The target is a YbaK/aminoacyl-tRNA synthetase-associated domain-containing protein from Burkholderiaceae.

Target sequence: MLKLLEKREIPFSCEEHDPVLNMSESGMLTLSVVGARCKNLLLQDKKGHYFLIVTSATKSLDLAGIAEAIGSKRLSFASADTLFALLGIRTGALSPLALVNDEAKSVQLVFDDELGREGCFLFHPLENNASVSLSRSALDTFLRNIDHPASWLPLAARKSD

Starting minibinder: DIIDEVRSRLSDYQRNAFEDALYDAEDEEEYAGALANITGLPPEEIKEYAKRLAKEMKRRRAQ

Predicted starting complex, target first:
Amino acid sequence: MLKLLEKREIPFSCEEHDPVLNMSESGMLTLSVVGARCKNLLLQDKKGHYFLIVTSATKSLDLAGIAEAIGSKRLSFASADTLFALLGIRTGALSPLALVNDEAKSVQLVFDDELGREGCFLFHPLENNASVSLSRSALDTFLRNIDHPASWLPLAARKSD
Amino acid sequence: DIIDEVRSRLSDYQRNAFEDALYDAEDEEEYAGALANITGLPPEEIKEYAKRLAKEMKRRRAQ
Repeated sequence: MLKLLEKREIPFSCEEHDPVLNMSESGMLTLSVVGARCKNLLLQDKKGHYFLIVTSATKSLDLAGIAEAIGSKRLSFASADTLFALLGIRTGALSPLALVNDEAKSVQLVFDDELGREGCFLFHPLENNASVSLSRSALDTFLRNIDHPASWLPLAARKSD
Repeated sequence: DIIDEVRSRLSDYQRNAFEDALYDAEDEEEYAGALANITGLPPEEIKEYAKRLAKEMKRRRAQ
């Protein structure tokens, strides 16, 4: 992923902290993570349509309300096998960057409209031990480069009660 | 309590996504899909948690 972003001249920052966080490296470790933390969910409908839903990590979603907003009756989470078959992702590393692997364009990308107010986003670069910071313009450039446009919709929030 | 056990395996961000699934999922397959989306847990642990979650949430909805 990172080599692709560099080759396409897409600006990014990357933070890595997996085995370098052990105590022998503690004096050199400075972790800086800049951007909105996102929740990424691969959902499907009964007709076999797939949706990658992206929202704030702290937002409580109403999945029934999201199904209404996208014109579906009911959405359910895609299986681990589906995540791997469509996006080449093992569990824990799902992000919009995985759409580079959706050659058939079978996944519809849906961003929560509220994320449009964020300057930068944090996503996994297909690895769960790193995070990439992308500006809104860098994200838009990436999506154009892979020919995978996003829909931006108001996503329903679940009531706190 | 299975719900608290699952929560204890999750980061703060994963817990928020888990709460979305807990509220909306209806059966074992949907819980398994949700955990696969949210976590990096081994498939066998996901299957075991999904089975226990489905039983517990069915019990709670019947009350």

Every structure and outcome described here was computed, and none was measured.

The first step was A17K/D20M, in the binder's second helix. A17 rested against target K39, while D20 formed salt bridges with target K39 and R158 and a hydrogen bond to the backbone of target L61. In this variant, the predicted interaction was greatly weakened. The binder could no longer be placed reliably, so its new contacts were unknown. Removing an acid from between two basic residues and adding a lysine nearby probably upset the charge pairing. The starting design remained the incumbent, the best so far.

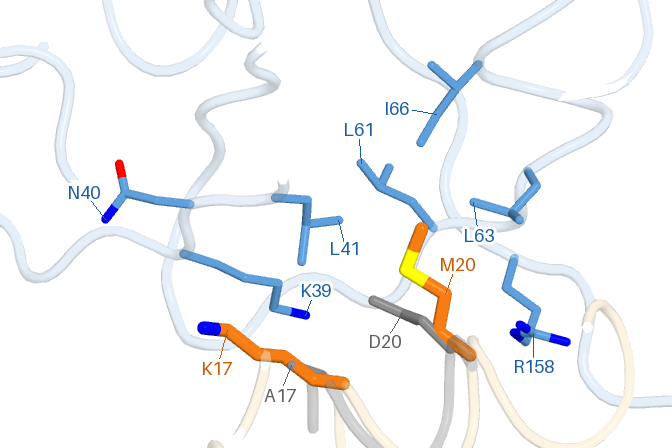
A17K/D20M near target K39, L61 and R158, with old side chains in gray, new ones in orange and target residues in blue. Throughout, dashed lines are the polar contacts of just the one model drawn; the text follows the consensus of the predictions, so the two can differ.

Next came E19S/E30D. Binder E19 only grazed target R158, while E30, in the third helix, paired with target R74 and lay against S76. Here the substitutions kept predicted binding about steady, and they were not carried forward. S19 had no lasting contact, and D30 retained the salt bridge. Binder D24 also switched its salt bridge from target R74 to R158, suggesting some flexibility in these charge pairs.

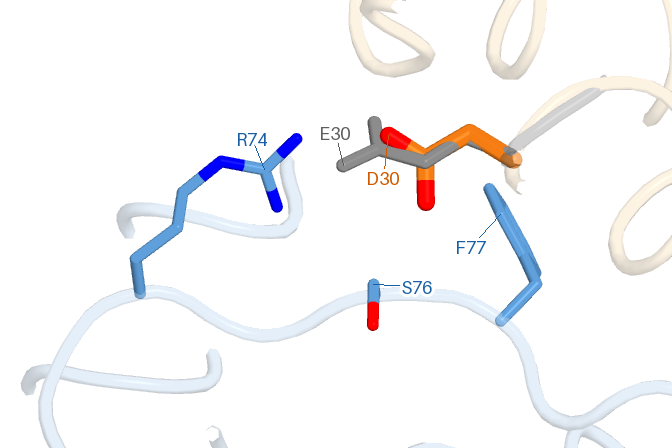
E30D beside target R74, S76 and F77.

N16Q/D20N changed D20 together with binder N16, which hydrogen-bonded to target K39 and the backbone of T58. This variant was predicted to bind far worse. No dependable bound structure emerged. Asparagine is about the size of aspartate but cannot form salt bridges, so the missing charge was a plausible cause, though the longer side chain at position 16 may have contributed.

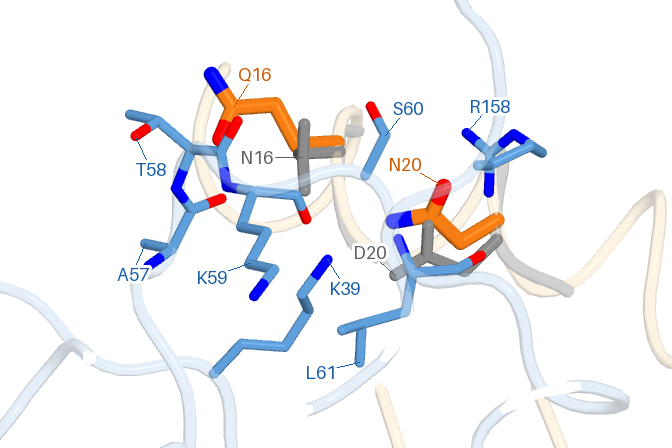
N16Q/D20N laid onto the earlier design's pose, near target K39, T58, L61 and R158.

The following step, D20E, lengthened the binder acid between target K39 and R158 by one carbon. The modelled interaction was weakened, and the binder's placement was again uncertain. Charge alone thus seemed insufficient: aspartate's shorter reach probably let it meet both basic residues and the target's L61 backbone at once.

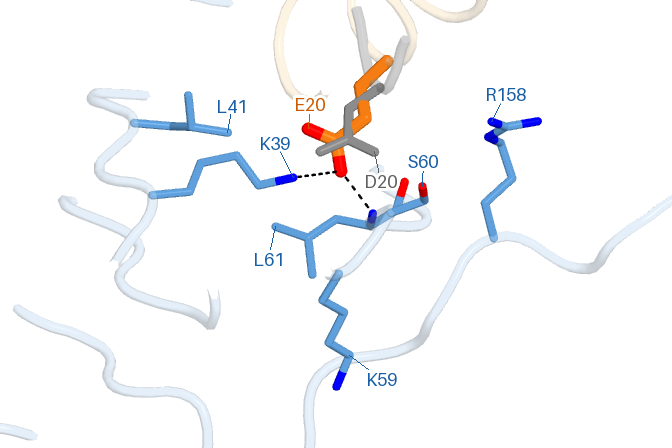
D20E among target K39, S60, L61 and R158.

In A21L/E26K, the binder residues replaced were an alanine against target F77 and a loop glutamate paired with target R74. The substitutions lowered predicted binding and left no trustworthy structure to inspect. Leucine may have crowded the aromatic ring, or lysine may have been repelled by the arginine.

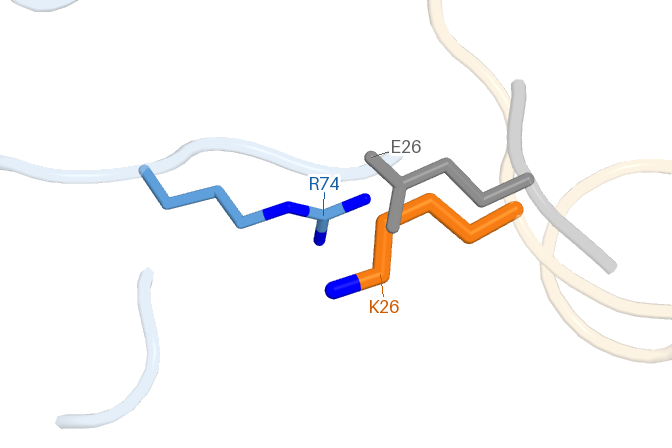
E26K beside target R74.

T39S/G40F altered the loop after the binder's third helix. The backbone of T39 hydrogen-bonded to target T91 and G92, which G40 only brushed. This variant was predicted to bind better and became the incumbent. S39 kept the backbone bond to G92, and F40 settled against target L21, G92, A93, H124 and N128. A ring covering surface that glycine could not reach was the likely benefit, although this step did not separate the two substitutions.

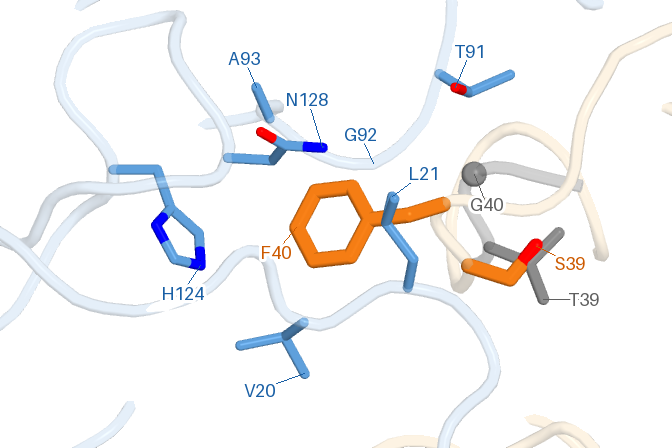
T39S/G40F near target L21, T91, G92, H124 and N128.

D24E/F40N replaced that ring along with binder D24, which lay against target L63 and held R74 through a salt bridge and a backbone hydrogen bond. In this variant, the predicted interaction was weakened. E24 gained a hydrogen bond to the L63 backbone but lost the salt bridge and approached the like charge of target D62, while N40 only skimmed the surface. Both repulsion and lost packing could have mattered.

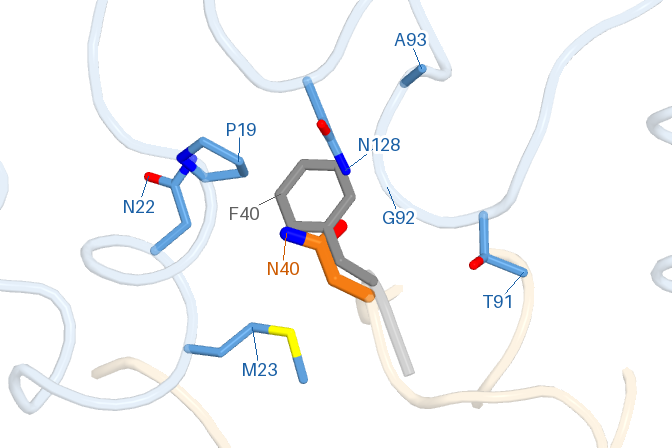
F40N near target P19, N22, T91, G92 and N128.

E19D/A34Y combined a change at binder E19, on the fringe of target R158, with one at A34, which sat against target F77. Here predicted binding fell sharply. D19 made no stable contact, and Y34 still touched F77, but binder N16 lost target T58 and binder Y23 lost its packing with R158. The bulky tyrosine may have shifted the binder from a spot where alanine allowed a close approach.

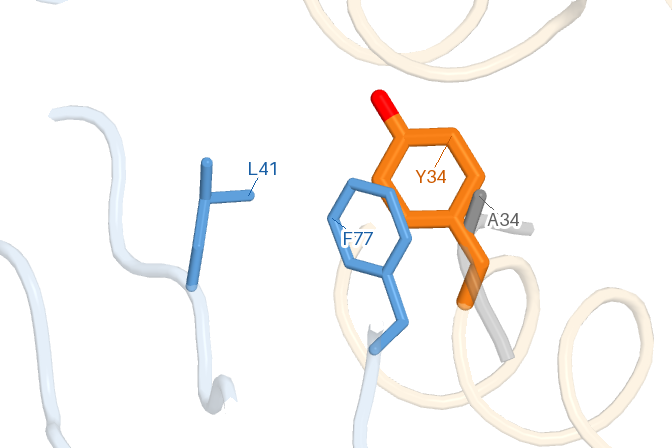
A34Y beside target L41 and F77.

The next step was R9A/E26D. Binder R9, in the first helix, had only glancing contact with target M23, and E26 both leaned on target R74 and formed a salt bridge with it. The variant was predicted to bind far worse. A9 remained marginal, while D26 kept the salt bridge without the packing. Binder D24 lost its own bridge to R74, but that had also happened harmlessly with E19S/E30D. The contacts did not explain so large a drop.

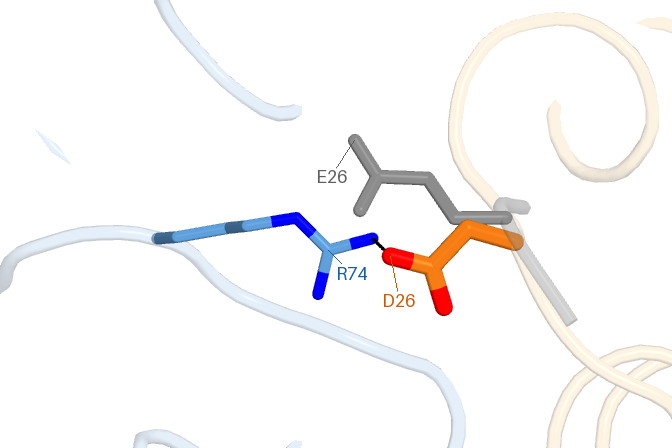
E26D beside target R74.

Y13V/N16G changed the start of the binder's second helix. In the incumbent, Y13 lay against target R37, A57 and T58, and N16 hydrogen-bonded to target K39, S60 and the T58 backbone. The computed interaction was weakened. V13 still reached R37 and A57, but G16 made none of those hydrogen bonds. Their loss, the smaller surface of valine and glycine's tendency to loosen helices were all plausible contributors.

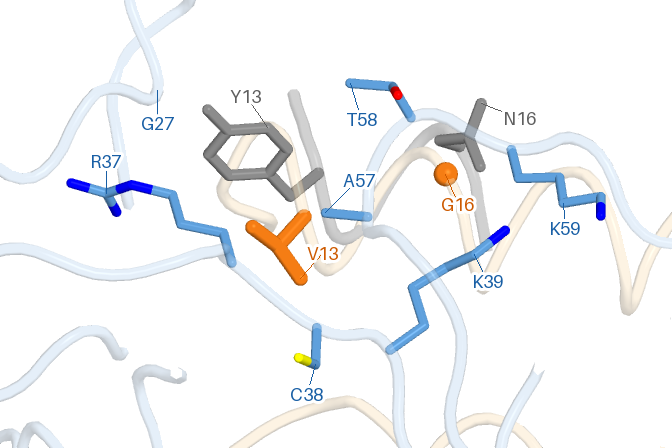
Y13V/N16G near target R37, K39, A57 and T58.

Y23L/D24E replaced neighbors at the other end of that helix, where Y23 rested on target R158 and D24 met target L63 and R74. The pair lowered predicted binding. L23 still touched R158, whereas E24 lost R74 and again sat near target D62. Both variants containing E24 therefore put two acids close together, a likely penalty, though D24E was never tried alone.

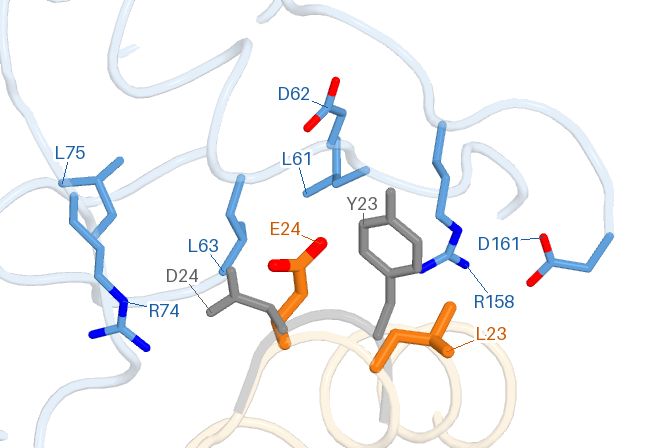
Y23L/D24E near target D62, L63, R74 and R158.

A25G removed the methyl group from a binder loop residue that scarcely reached target R74. This variant was predicted to bind worse. G25 had no persistent contact, and binder D24 lost its salt bridge to R74. Since that bridge had seemed dispensable earlier, the contacts offered little explanation; glycine may have made the loop too flexible.

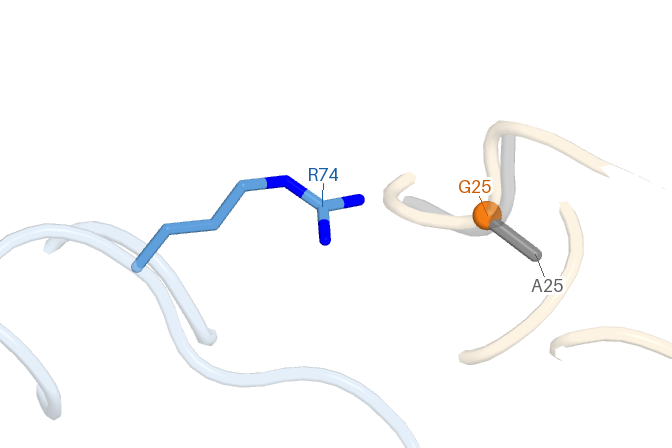
A25G beside target R74.

S11P changed the loop leading into the binder's second helix, where serine had only brushed target M23. In the S11P variant, the predicted interaction was strengthened, and the substitution joined T39S/G40F in the incumbent. P11 nestled against target V20 and M23. Binder D12 gained a backbone hydrogen bond with target G27, while binder Y13 left target A57 to touch L29 and hydrogen-bond to H124. Proline probably both supplied a nonpolar surface and held the backbone in a shape that suited its neighbors.

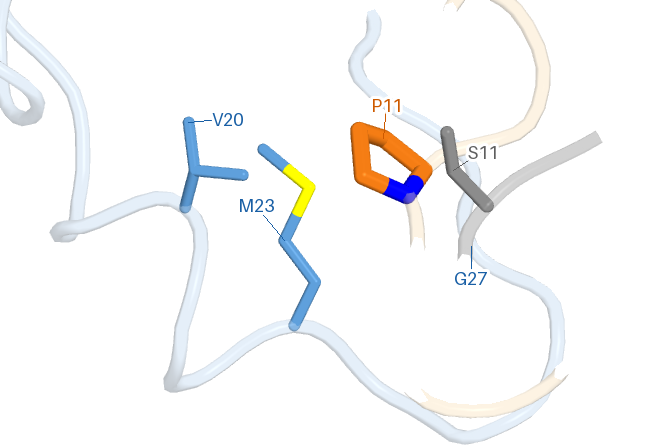
S11P near target V20, M23 and G27.

Then came A17G, at the binder alanine resting against target K39. Here the substitution lowered predicted binding. G17 hardly reached the lysine, and binder N37 lost its packing with target F77. Alanine likely provided a snug fit while supporting the helix better than glycine could.

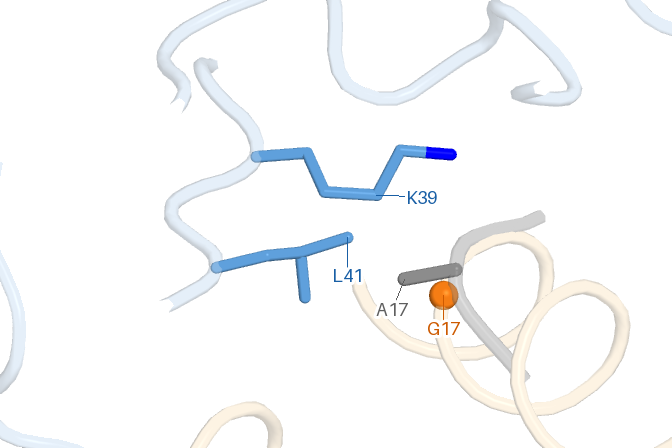
A17G beside target K39 and L41.

Y23E put an acid in place of the binder ring lying on target R158. The variant was predicted to bind worse. E23 still touched the arginine but formed no salt bridge with it, and binder N16 lost its hydrogen bond to target S60. A broad aromatic face may have suited this side of R158 better than another negative charge.

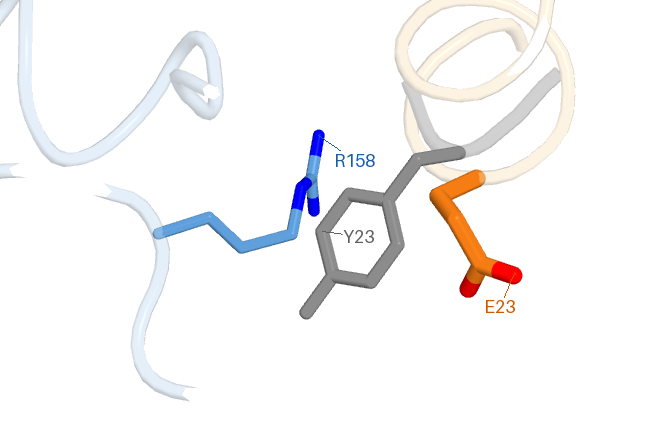
Y23E beside target R158.

F40N was then tried alone. In the incumbent, binder F40 contacted target V20, L21, G92, A93, H124, E127 and N128. The modelled interaction was greatly weakened. N40 kept only L21, and binder D12 lost its backbone bond with target G27. This isolated the value of phenylalanine, suggesting that a small polar amide could not replace a large hydrophobic ring among these target loops.

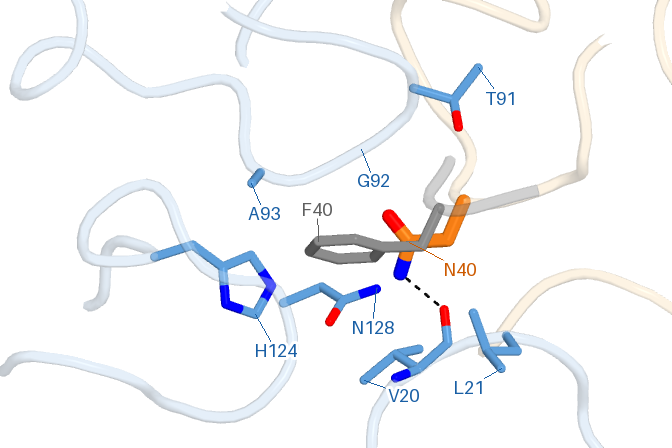
F40N near target V20, L21, G92, H124 and N128.

D24Y/N37M replaced two polar binder residues. D24 contacted target L63 and R74, while N37 hydrogen-bonded to the backbones of target L42 and A78 and lay against F77. The substitutions raised predicted binding by a large margin and entered the incumbent. Y24 gave up R74, hydrogen-bonded to the backbones of target L61 and L63, and pressed against D62, L63 and R158. M37 reached into a hydrophobic patch formed by target L41, L42, F77, A78, L83 and L94. Burying methionine may have outweighed the lost hydrogen bonds, and tyrosine could approach D62 without charge repulsion, but neither substitution was tested alone.

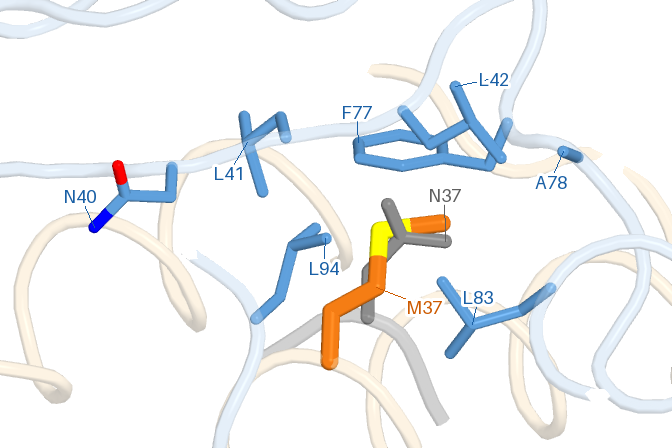
N37M among target L41, L42, F77, A78, L83 and L94.

P11Y/L41H changed two binder loops. P11 rested on target M23, and the binder's own L41 made a backbone hydrogen bond to target T91. This variant was predicted to bind worse and was not kept. Y11 hydrogen-bonded to the backbone of target D18 and spread over P19, V20, M28 and L29, while H41 met target P19 and L21. Meanwhile, binder E29 lost target S79, and binder A36 lost target A80 and F84. The new loop contacts may have come at the expense of seating the third helix.

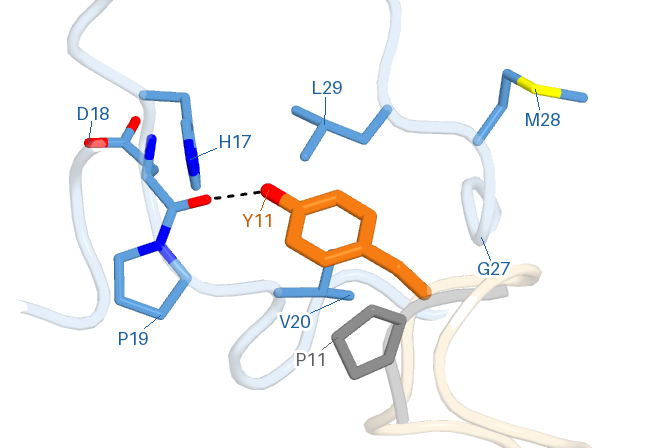
P11Y near target D18, P19, V20, M28 and L29.

The best design overall carried S11P/D24Y/N37M/T39S/G40F. It had a confidently modelled interface and was predicted to bind far better than the starting minibinder.

Final sequence: DIIDEVRSRLPDYQRNAFEDALYYAEDEEEYAGALAMISFLPPEEIKEYAKRLAKEMKRRRAQ

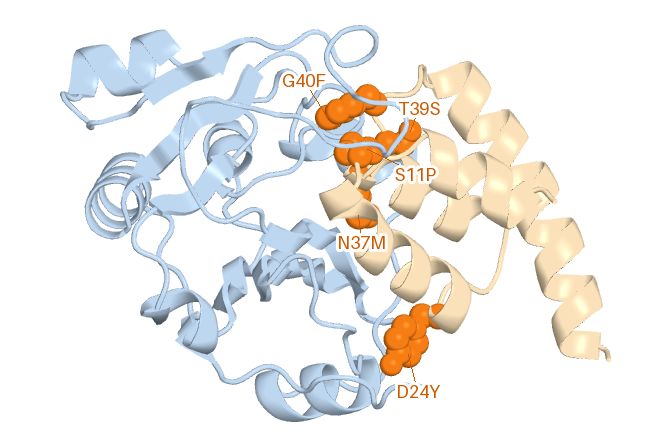
The whole final complex, with the target in pale blue, the binder in pale orange and side chains that differ from the start as orange spheres.

For this target, the predictions favored a precise polar anchor supported by hydrophobic packing. The anchor was aspartate at binder position 20, meeting target K39, R158 and the L61 backbone; even glutamate was a poorer fit. Around it, the preferred binder residues were alanine at 17 and tyrosine at 23, along with Y13 and the hydrogen-bonding N16, which were changed only in pairs. In the binder's loops, the predictions favored phenylalanine at 40 against target G92, H124 and N128, and proline at 11 against target M23. Tyrosine at 24 and methionine at 37 were favored together, one reaching the backbone around target L63 and the other filling the nonpolar patch around target L42 and F77.

The predictions argued against glycine at binder positions 17 and 25, an acid at 23, asparagine at 40 and every replacement tried for D20. With less certainty, because the evidence came from paired substitutions, they also discouraged glutamate at 24 near target D62, changes to E26 beside target R74, and bulky side chains at 21 or 34, where alanines had faced target F77.